The target is a MarR-family transcriptional regulator from Eubacteriales, or possibly a single domain of one. The site was a broad, mostly helical surface. Its hydrophobic residues included Ile10, Phe16, Tyr17, Phe20, Leu25 and Phe28, with Lys6, Arg7 and Lys11 at one end and Arg70 and Lys74 in a separate basic patch.

Target sequence: MIEDYKRKAIKNITDFYAIFQKEVLDIFPGNIPELTPLLSKALFEIYYTENITPSILTRRLAITVPNTSRCLQKLGDLGYINKVKDENDKRITHIKLTEEGIKLVEKSISYMDEVMLNRLSLLKMDELERLSGAFMTIRELFDKIGVLHQAK

The starting design was a three-helix minibinder of 75 residues: RKYSSLMYAFSFSFIKFLIPIMKSIPVDPDITRALDSAEREVNRITSDPDPSDDEAESFQAEFDRLTAEYRRKLQ

Predicted complex (target, then binder):
Amino acid sequence: MIEDYKRKAIKNITDFYAIFQKEVLDIFPGNIPELTPLLSKALFEIYYTENITPSILTRRLAITVPNTSRCLQKLGDLGYINKVKDENDKRITHIKLTEEGIKLVEKSISYMDEVMLNRLSLLKMDELERLSGAFMTIRELFDKIGVLHQAK
Amino acid sequence: RKYSSLMYAFSFSFIKFLIPIMKSIPVDPDITRALDSAEREVNRITSDPDPSDDEAESFQAEFDRLTAEYRRKLQ
Repeated sequence: MIEDYKRKAIKNITDFYAIFQKEVLDIFPGNIPELTPLLSKALFEIYYTENITPSILTRRLAITVPNTSRCLQKLGDLGYINKVKDENDKRITHIKLTEEGIKLVEKSISYMDEVMLNRLSLLKMDELERLSGAFMTIRELFDKIGVLHQAK
Repeated sequence: RKYSSLMYAFSFSFIKFLIPIMKSIPVDPDITRALDSAEREVNRITSDPDPSDDEAESFQAEFDRLTAEYRRKLQ
């Protein structure tokens, strides 16, 4: 029955949440200076989206325009970002990481990569292939769900 | 254990994903009310540029307990 498969899937997803919390807790660097969860998310969005604008960032963070402005003010005061006017259209403002902002994000990524690679080194090659295949399946099925849902 | 703001940002995104899934198969009215409360709280915390570290840690611990209770009642 479809409901039985749905219950089994939800049971597996909630099991994975518990394992993920246990196994992933150490991948995140400690002692990141004075960032909140929202500020950290903002830094990573700015890092991964070249020439991001405040308008795009507001949508990515799913917050209000005033709260985006507060995030940018705090990140600027910490020395992690600058606002830069577009060379071709001065009505457009881009957000860029400073050298210190780039160092912070890349150090965090490098730490997380190192810890994860050490964890994965405990697996045999066939186990790594199974793990990679499982995540590929998850990505494909959730992409499918997302396409069907995003018509809203 | 002290966790970074990055851990909480990532974990809270996962929690936002989980809550509607858990509500799709209600197991207990008290748990459903707790999930509704948790949904409001995680949205508040993730929209606040200045939540205290105690808020993020406390919420995480509470949600972990709620997930365990939900799983125990899921048949």

All structures and binding effects here were computed, not measured, and may be mistaken. Each mutant was compared with the parent, meaning the best design up to that point. Substitutions were always in the binder, and the residues they touched belong to the target.

The first mutant changed Tyr3 to Arg, Phe14 to Met and Phe17 to Arg. Tyr3 had no steady contact, while Phe14 lay against the target's Phe16 and Tyr17, and Phe17 against its Phe142. Predicted affinity was far lower, and no reliable complex could be modelled. Giving up both aromatic rings, one of them for a charge, probably spoiled the hydrophobic packing.

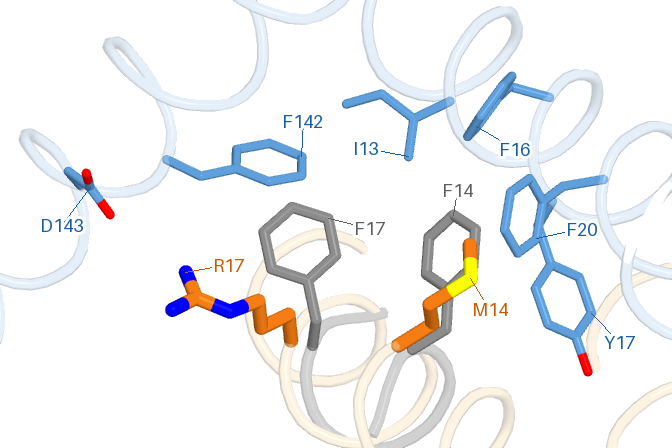
Phe14 to Met and Phe17 to Arg near the target's Phe16, Tyr17 and Phe142, with old side chains in gray, new ones in orange and target residues in blue. Dashes in these pictures mark polar contacts in a single prediction; the text follows the consensus of the predictions, so the two can differ.

Next came Leu6 to Ser, Ser11 to Ala and Ile25 to Leu. Leu6 had touched the target's Phe28, Ser40 and Phe44, Ser11 had hydrogen-bonded to Gln21, and Ile25 had rested on Lys6, Arg7 and Ile10. This mutant had lower predicted affinity and an uncertain placement. Serine is too small and polar to fill a leucine's space, and alanine has no hydroxyl to offer Gln21, so either may have contributed.

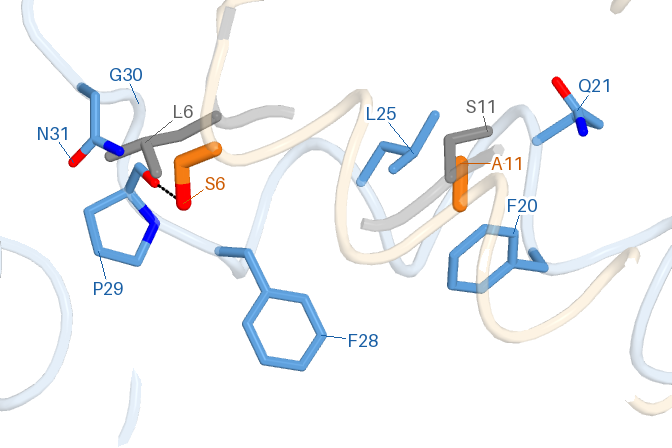
Leu6 to Ser and Ser11 to Ala near the target's Gln21 and Phe28.

Leu6 to Ile was combined with Phe14 to Leu and Leu74 to Tyr. These positions had met the target around Phe28, Tyr17 and Lys11, respectively. Predicted affinity fell sharply, with no trustworthy binding geometry. All three stayed largely hydrophobic, which suggests that shape mattered too at one or more of them.

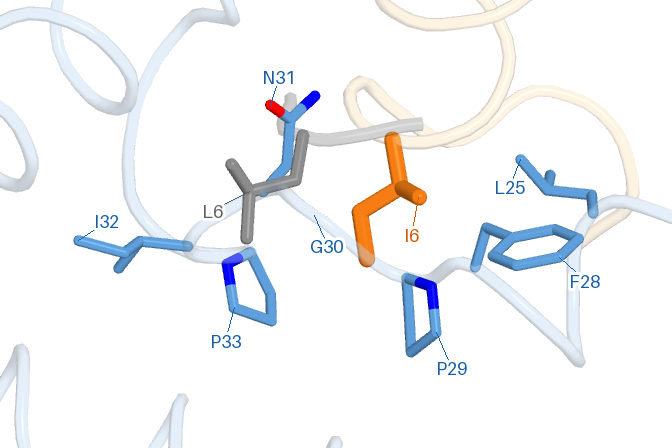
Leu6 to Ile beside the target's Phe28 and Pro29.

Ile25 to Lys was tried alone, replacing the loop side chain that lay on the target's Lys6, Arg7 and Ile10. The result was a much lower predicted affinity and no convincing complex. The new positive charge was probably repelled by the basic residues, and made a poor partner for Ile10.

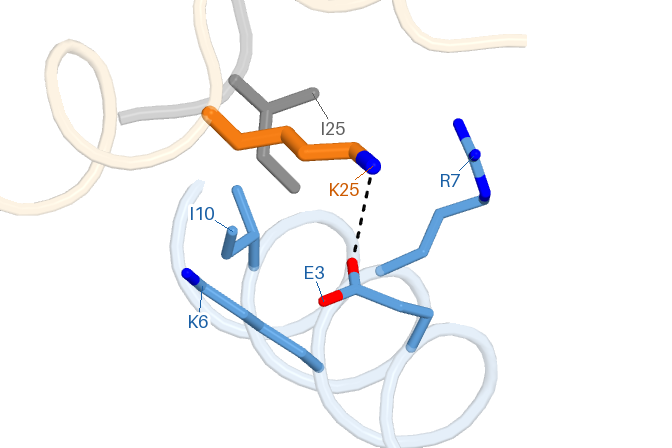
Ile25 to Lys near the target's Lys6, Arg7 and Ile10.

Phe10 to Lys altered a first-helix residue that nestled against the target's Phe20 and Phe28. Predicted affinity dropped steeply, and the binder's position became uncertain. Burying a charge among aromatic rings is costly, the likely explanation here.

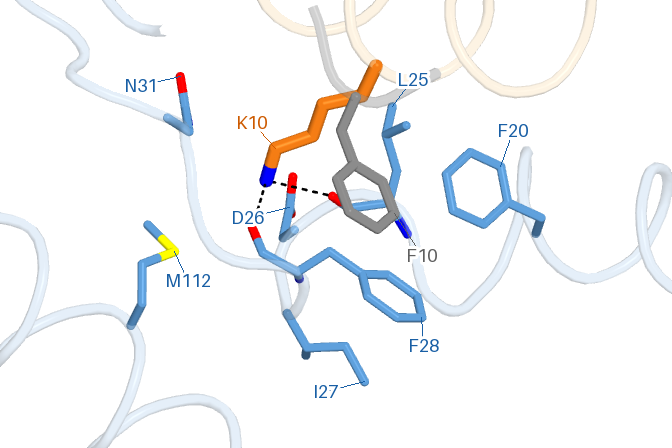
Phe10 to Lys near the target's Phe20 and Phe28.

Another mutant carried Met7 to Trp, Thr46 to Lys and Gln75 to Asp. Met7 had contacted the target's Leu25 and Phe28, Thr46 only grazed Leu38 and Ile63, and Gln75 had no regular partner. Its predicted affinity was far below the parent's, without a dependable model of the complex. Tryptophan may have been too bulky, though the other substitutions could share the blame.

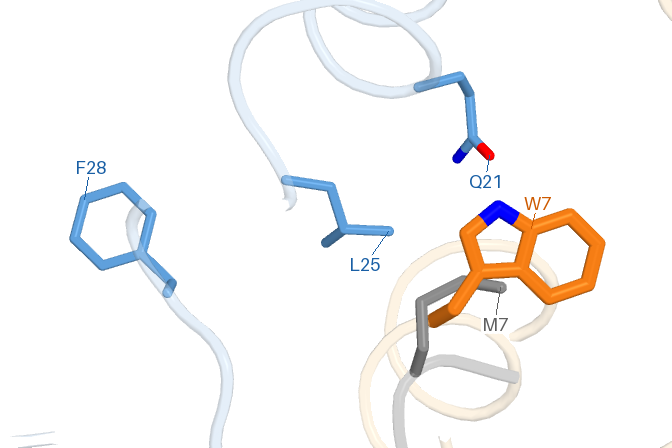
Met7 to Trp beside the target's Leu25 and Phe28.

Asp48 to Glu lengthened a loop residue that brushed the target's Thr36 and Leu38. Predicted affinity went down. Glu48 skimmed only Leu38, while the binder's Ser4 lost its hydrogen bond to the target's Pro29 backbone and its Leu6 came off Phe28. The longer side chain may have nudged the whole binder out of position.

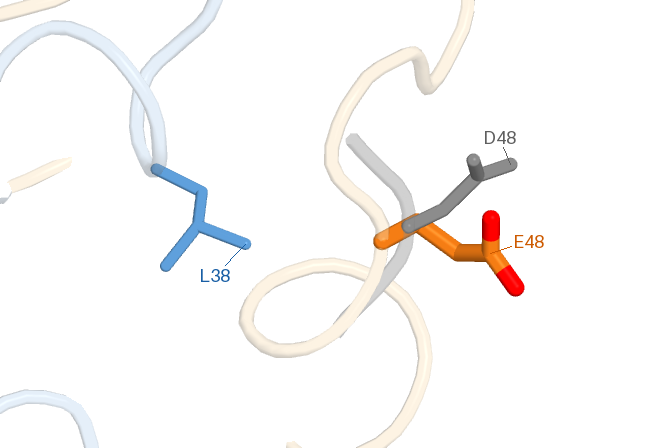
Asp48 to Glu next to the target's Leu38.

Thr67 to Val changed a third-helix residue that sat against the target's Thr14 and Tyr17. Predicted affinity was higher, and this mutant became the parent. Val67 kept the same partners. Valine has nearly threonine's shape, with a methyl replacing the hydroxyl, so it probably filled the same space without the cost of burying a polar group.

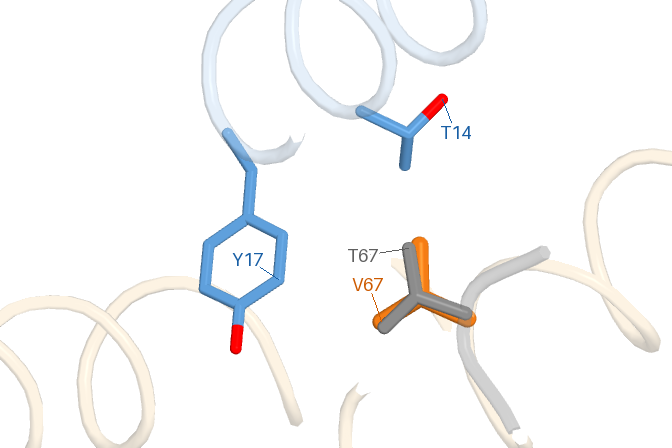
Thr67 to Val beside the target's Thr14 and Tyr17.

Leu6 to His, Leu18 to Phe and Asp64 to Glu followed. Leu6 had been touching the target's Phe28, Ser40, Phe44 and Met112, while Leu18 leaned on Tyr17 and Asp64 hydrogen-bonded to it. Predicted affinity was much lower, and no clear binding mode emerged. A polar ring in a greasy pocket and crowding around Tyr17 were both plausible causes.

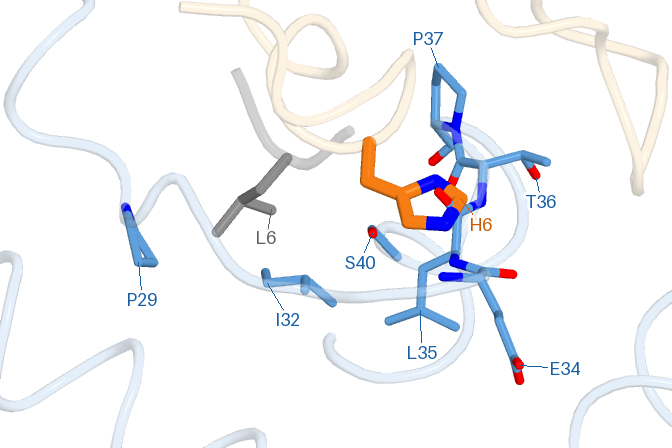
Leu6 to His, with the mutant overlaid on the parent's pose, near the target's Pro29, Leu35 and Ser40.

The next mutant had Met7 to Phe, Ile21 to Leu and Ile25 to Leu. Met7 had lain on the target's Leu25 and Phe28, Ile21 on Ile10, and Ile25 on Lys6, Arg7 and Ile10. Predicted affinity rose, and all three were carried forward. Phe7 kept methionine's partners, Leu21 also reached Ile13, and the binder's Leu25 held Arg7 and Ile10 but released Lys6, which hydrogen-bonded to the backbone of the binder's Ser24. The hydrophobic fit was probably snugger, though no single substitution could be credited.

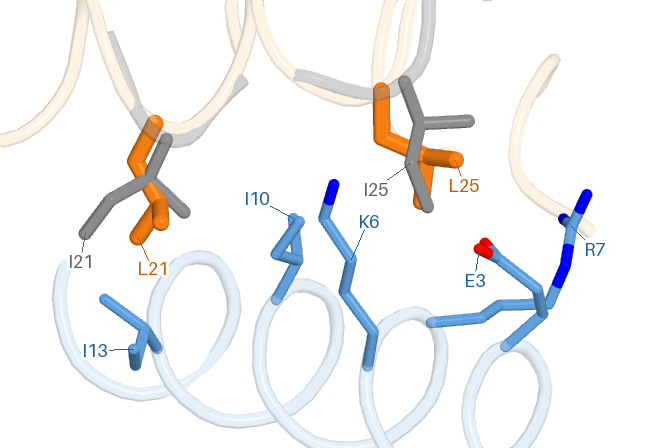
Ile21 to Leu and Ile25 to Leu near the target's Arg7, Ile10 and Ile13.

Ile45 to Leu involved a second-helix position with no lasting target contact. Predicted affinity was essentially unchanged, so the parent stayed. Leu45 found no partner either, as might be expected of a conservative swap away from the interface.

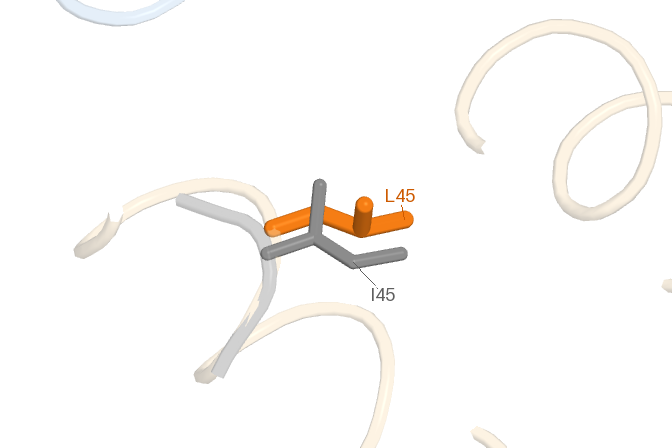
Ile45 to Leu, with no target residue near enough to show.

Tyr3 to Pro replaced a loop residue that by now touched the target's Leu25. The mutant matched the parent in predicted affinity and was not adopted. Pro3 made the same contact, suggesting that a small nonpolar ring was enough.

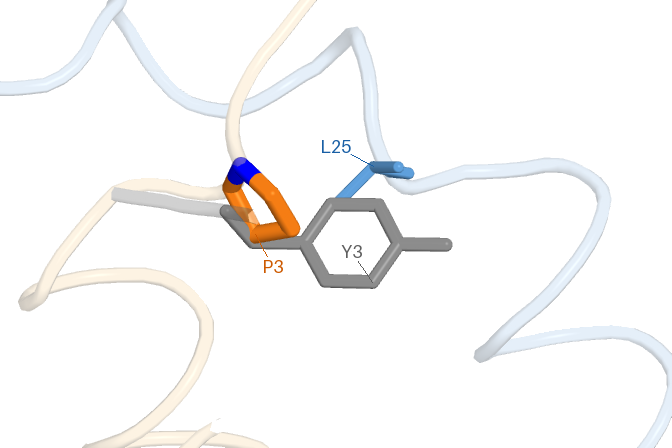
Tyr3 to Pro beside the target's Leu25.

Ser24 to Asp, Asp50 to Lys and Arg71 to His were made together. Ser24's backbone had bonded to the target's Lys6, Asp50 had formed a salt bridge with Lys74, and Arg71 had lain across Thr14 and Asp15, pairing with the latter's charge. The combination lowered predicted affinity. Asp24 gained a salt bridge to Lys6 and His71 hydrogen-bonded to Asp15, but Lys50 lost Lys74 and merely brushed Thr36. Reversing a charge beside the basic patch may have outweighed the new salt bridge.

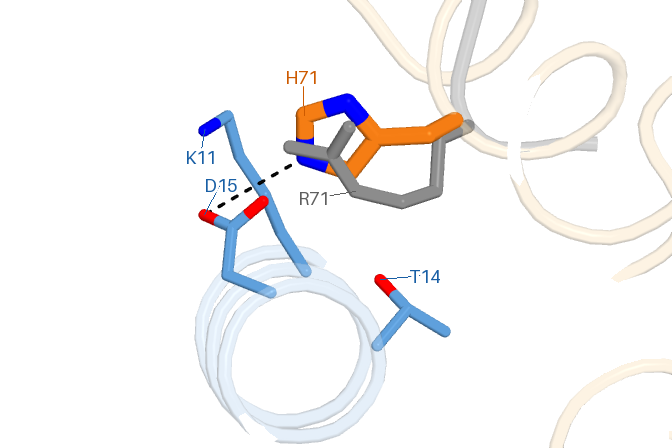
Arg71 to His near the target's Lys11, Thr14 and Asp15.

Arg71 to Leu, on its own, changed the binder's charged partner for the target's Asp15. Predicted affinity held about level, and the parent remained. Leu71 still rested on Thr14 and Asp15, so the salt bridge appeared dispensable when nonpolar contact was preserved.

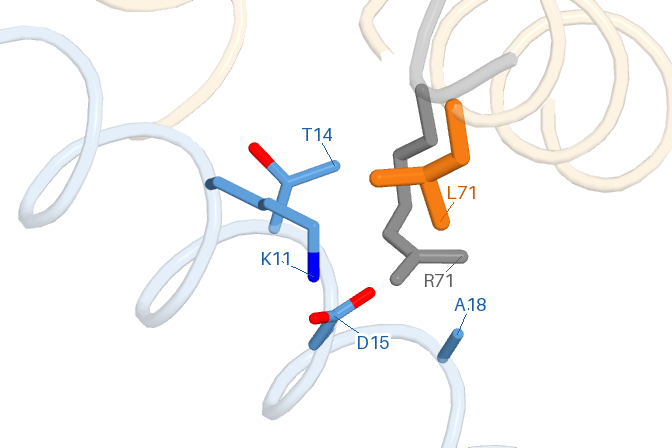
Arg71 to Leu near the target's Thr14 and Asp15.

Thr46 to Lys returned as a single substitution, at the position grazing the target's Leu38 and Ile63. It gave a lower predicted affinity. Lys46 made the same faint contacts, which left the loss unexplained.

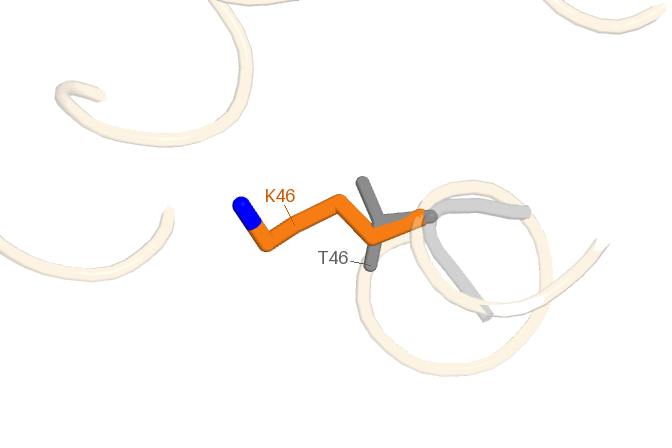
Thr46 to Lys, with no target residue within drawing range.

Ala9 to Ser was joined by Ala56 to Lys and Leu74 to Ile. Ala9 had touched the target's Pro37, Ala56 had no steady partner, and Leu74 had lain along Arg7, Ile10 and Lys11. Predicted affinity came out far lower. Ser9 and Ile74 kept their predecessors' contacts, and Lys56 also reached Pro37. More polar groups around that proline, or a β-branched residue in the third helix, may have hurt, but the contacts did not explain so large a drop.

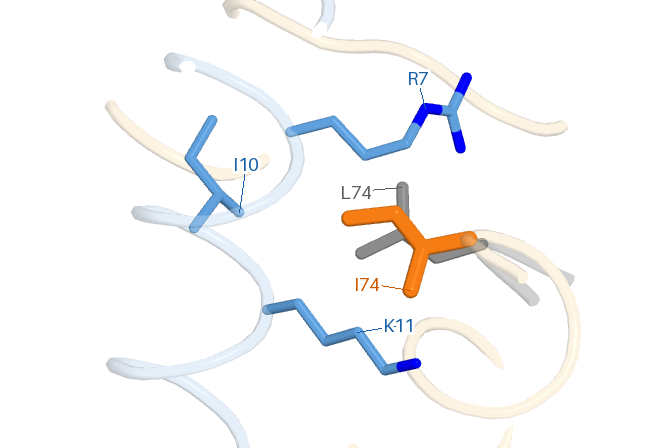
Leu74 to Ile beside the target's Arg7, Ile10 and Lys11.

Then came Phe14 to Tyr, Gln60 to Thr and Arg71 to Tyr. Phe14 had sat among the target's Phe16, Tyr17 and Phe20, Gln60 had hydrogen-bonded to Tyr17, and Arg71 had paired with Asp15. Predicted affinity declined. Tyr14 kept its neighbors and added a hydrogen bond to the Ile13 backbone, while Tyr71 touched Lys11 and Asp15. The shorter Thr60 lost the bond to Tyr17, one possible reason for the decline.

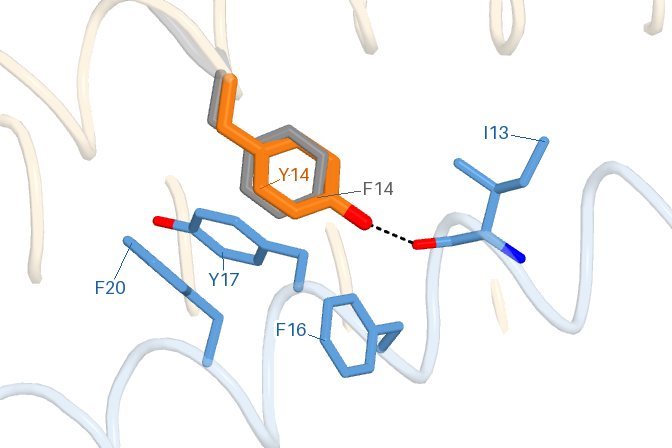
Phe14 to Tyr among the target's Ile13, Phe16, Tyr17 and Phe20.

Arg1 to Lys, Tyr3 to Pro and Pro51 to Ala all fell in loops. Arg1 had no consistent contact, Tyr3 touched the target's Leu25, and Pro51 its Thr36. With higher predicted affinity, this mutant took over as the parent. Lys1 skimmed Asp26, Phe28 and Tyr111, Pro3 stayed on Leu25, and Ala51 eased away from Thr36. The binder's Asp48 and Asp50 both gained salt bridges to the target's Arg70. Removing Pro51 may have freed that loop to reach Arg70, though this was not tested separately. Pro3 alone had been neutral.

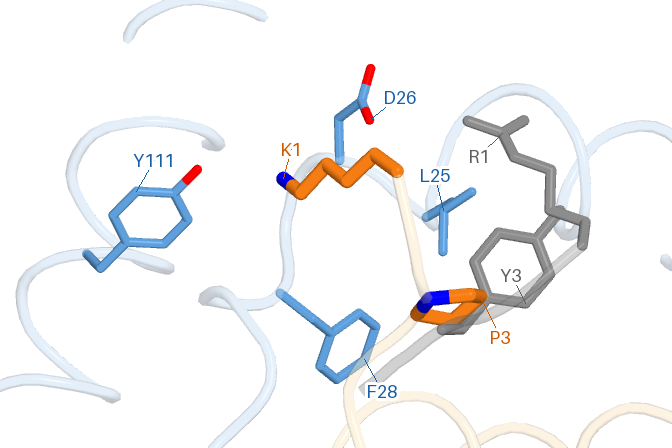
Arg1 to Lys and Tyr3 to Pro near the target's Leu25, Asp26, Phe28 and Tyr111.

Pro3 to Thr was tested with Phe14 to Met and Arg71 to Phe. The old residues had contacted the target's Leu25, its Phe16, Tyr17 and Phe20 cluster, and its Thr14 and Asp15, respectively. Predicted affinity was far lower. Thr3 kept Leu25 and Phe71 added Lys11 without the salt bridge, but Met14 lost Phe16, and the binder's Val67 and Tyr70 slipped off the target. A thinner side chain at 14 and a rigid ring at 71 may have unseated the third helix.

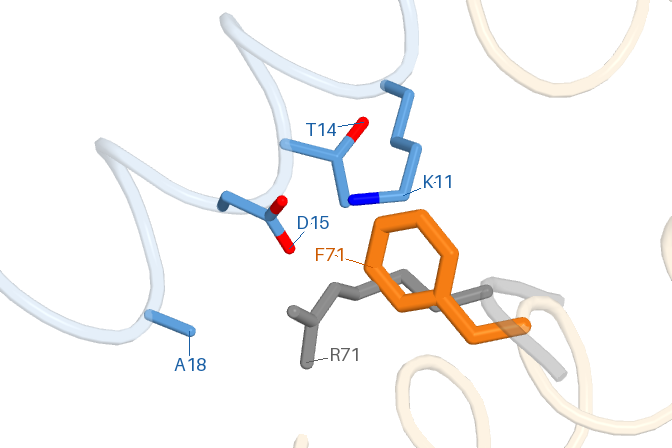
Arg71 to Phe near the target's Lys11, Thr14 and Asp15.

The best design overall carried Arg1 to Lys, Tyr3 to Pro, Met7 to Phe, Ile21 to Leu, Ile25 to Leu, Pro51 to Ala and Thr67 to Val. Its predicted affinity was far higher than the starting design's, and its interface was modelled with confidence.

Final sequence: KKPSSLFYAFSFSFIKFLIPLMKSLPVDPDITRALDSAEREVNRITSDPDASDDEAESFQAEFDRLVAEYRRKLQ

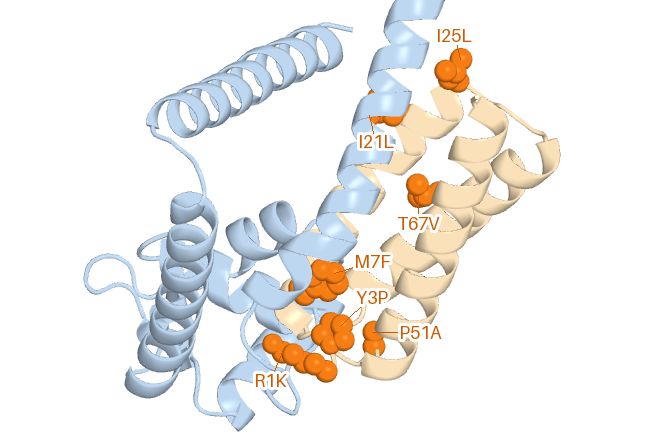
The final complex, with the target in pale blue, the binder in pale orange and side chains that differ from the start as orange spheres.

The predictions favored a hydrophobic first helix, with the binder's Leu6, Phe7, Phe10 and Phe14 covering the target's Phe16, Tyr17, Phe20, Leu25 and Phe28, and its Phe17 meeting Phe142. They also favored leucine at binder position 25 against the target's Arg7 and Ile10, and valine over threonine at 67 beside Tyr17. The best model kept hydrogen bonds from the binder's Gln60 and Asp64 to that tyrosine, and aspartates at 48 and 50 facing the target's basic patch. Binder positions 3, 45 and 71 tolerated some change.

The clearest things to avoid, by these predictions, were lysine at binder positions 10, 25 and 46, and the longer glutamate at 48. Every mutant that replaced Leu6 or Phe14 also had lower predicted affinity, although always alongside other substitutions, so both looked safest left in place.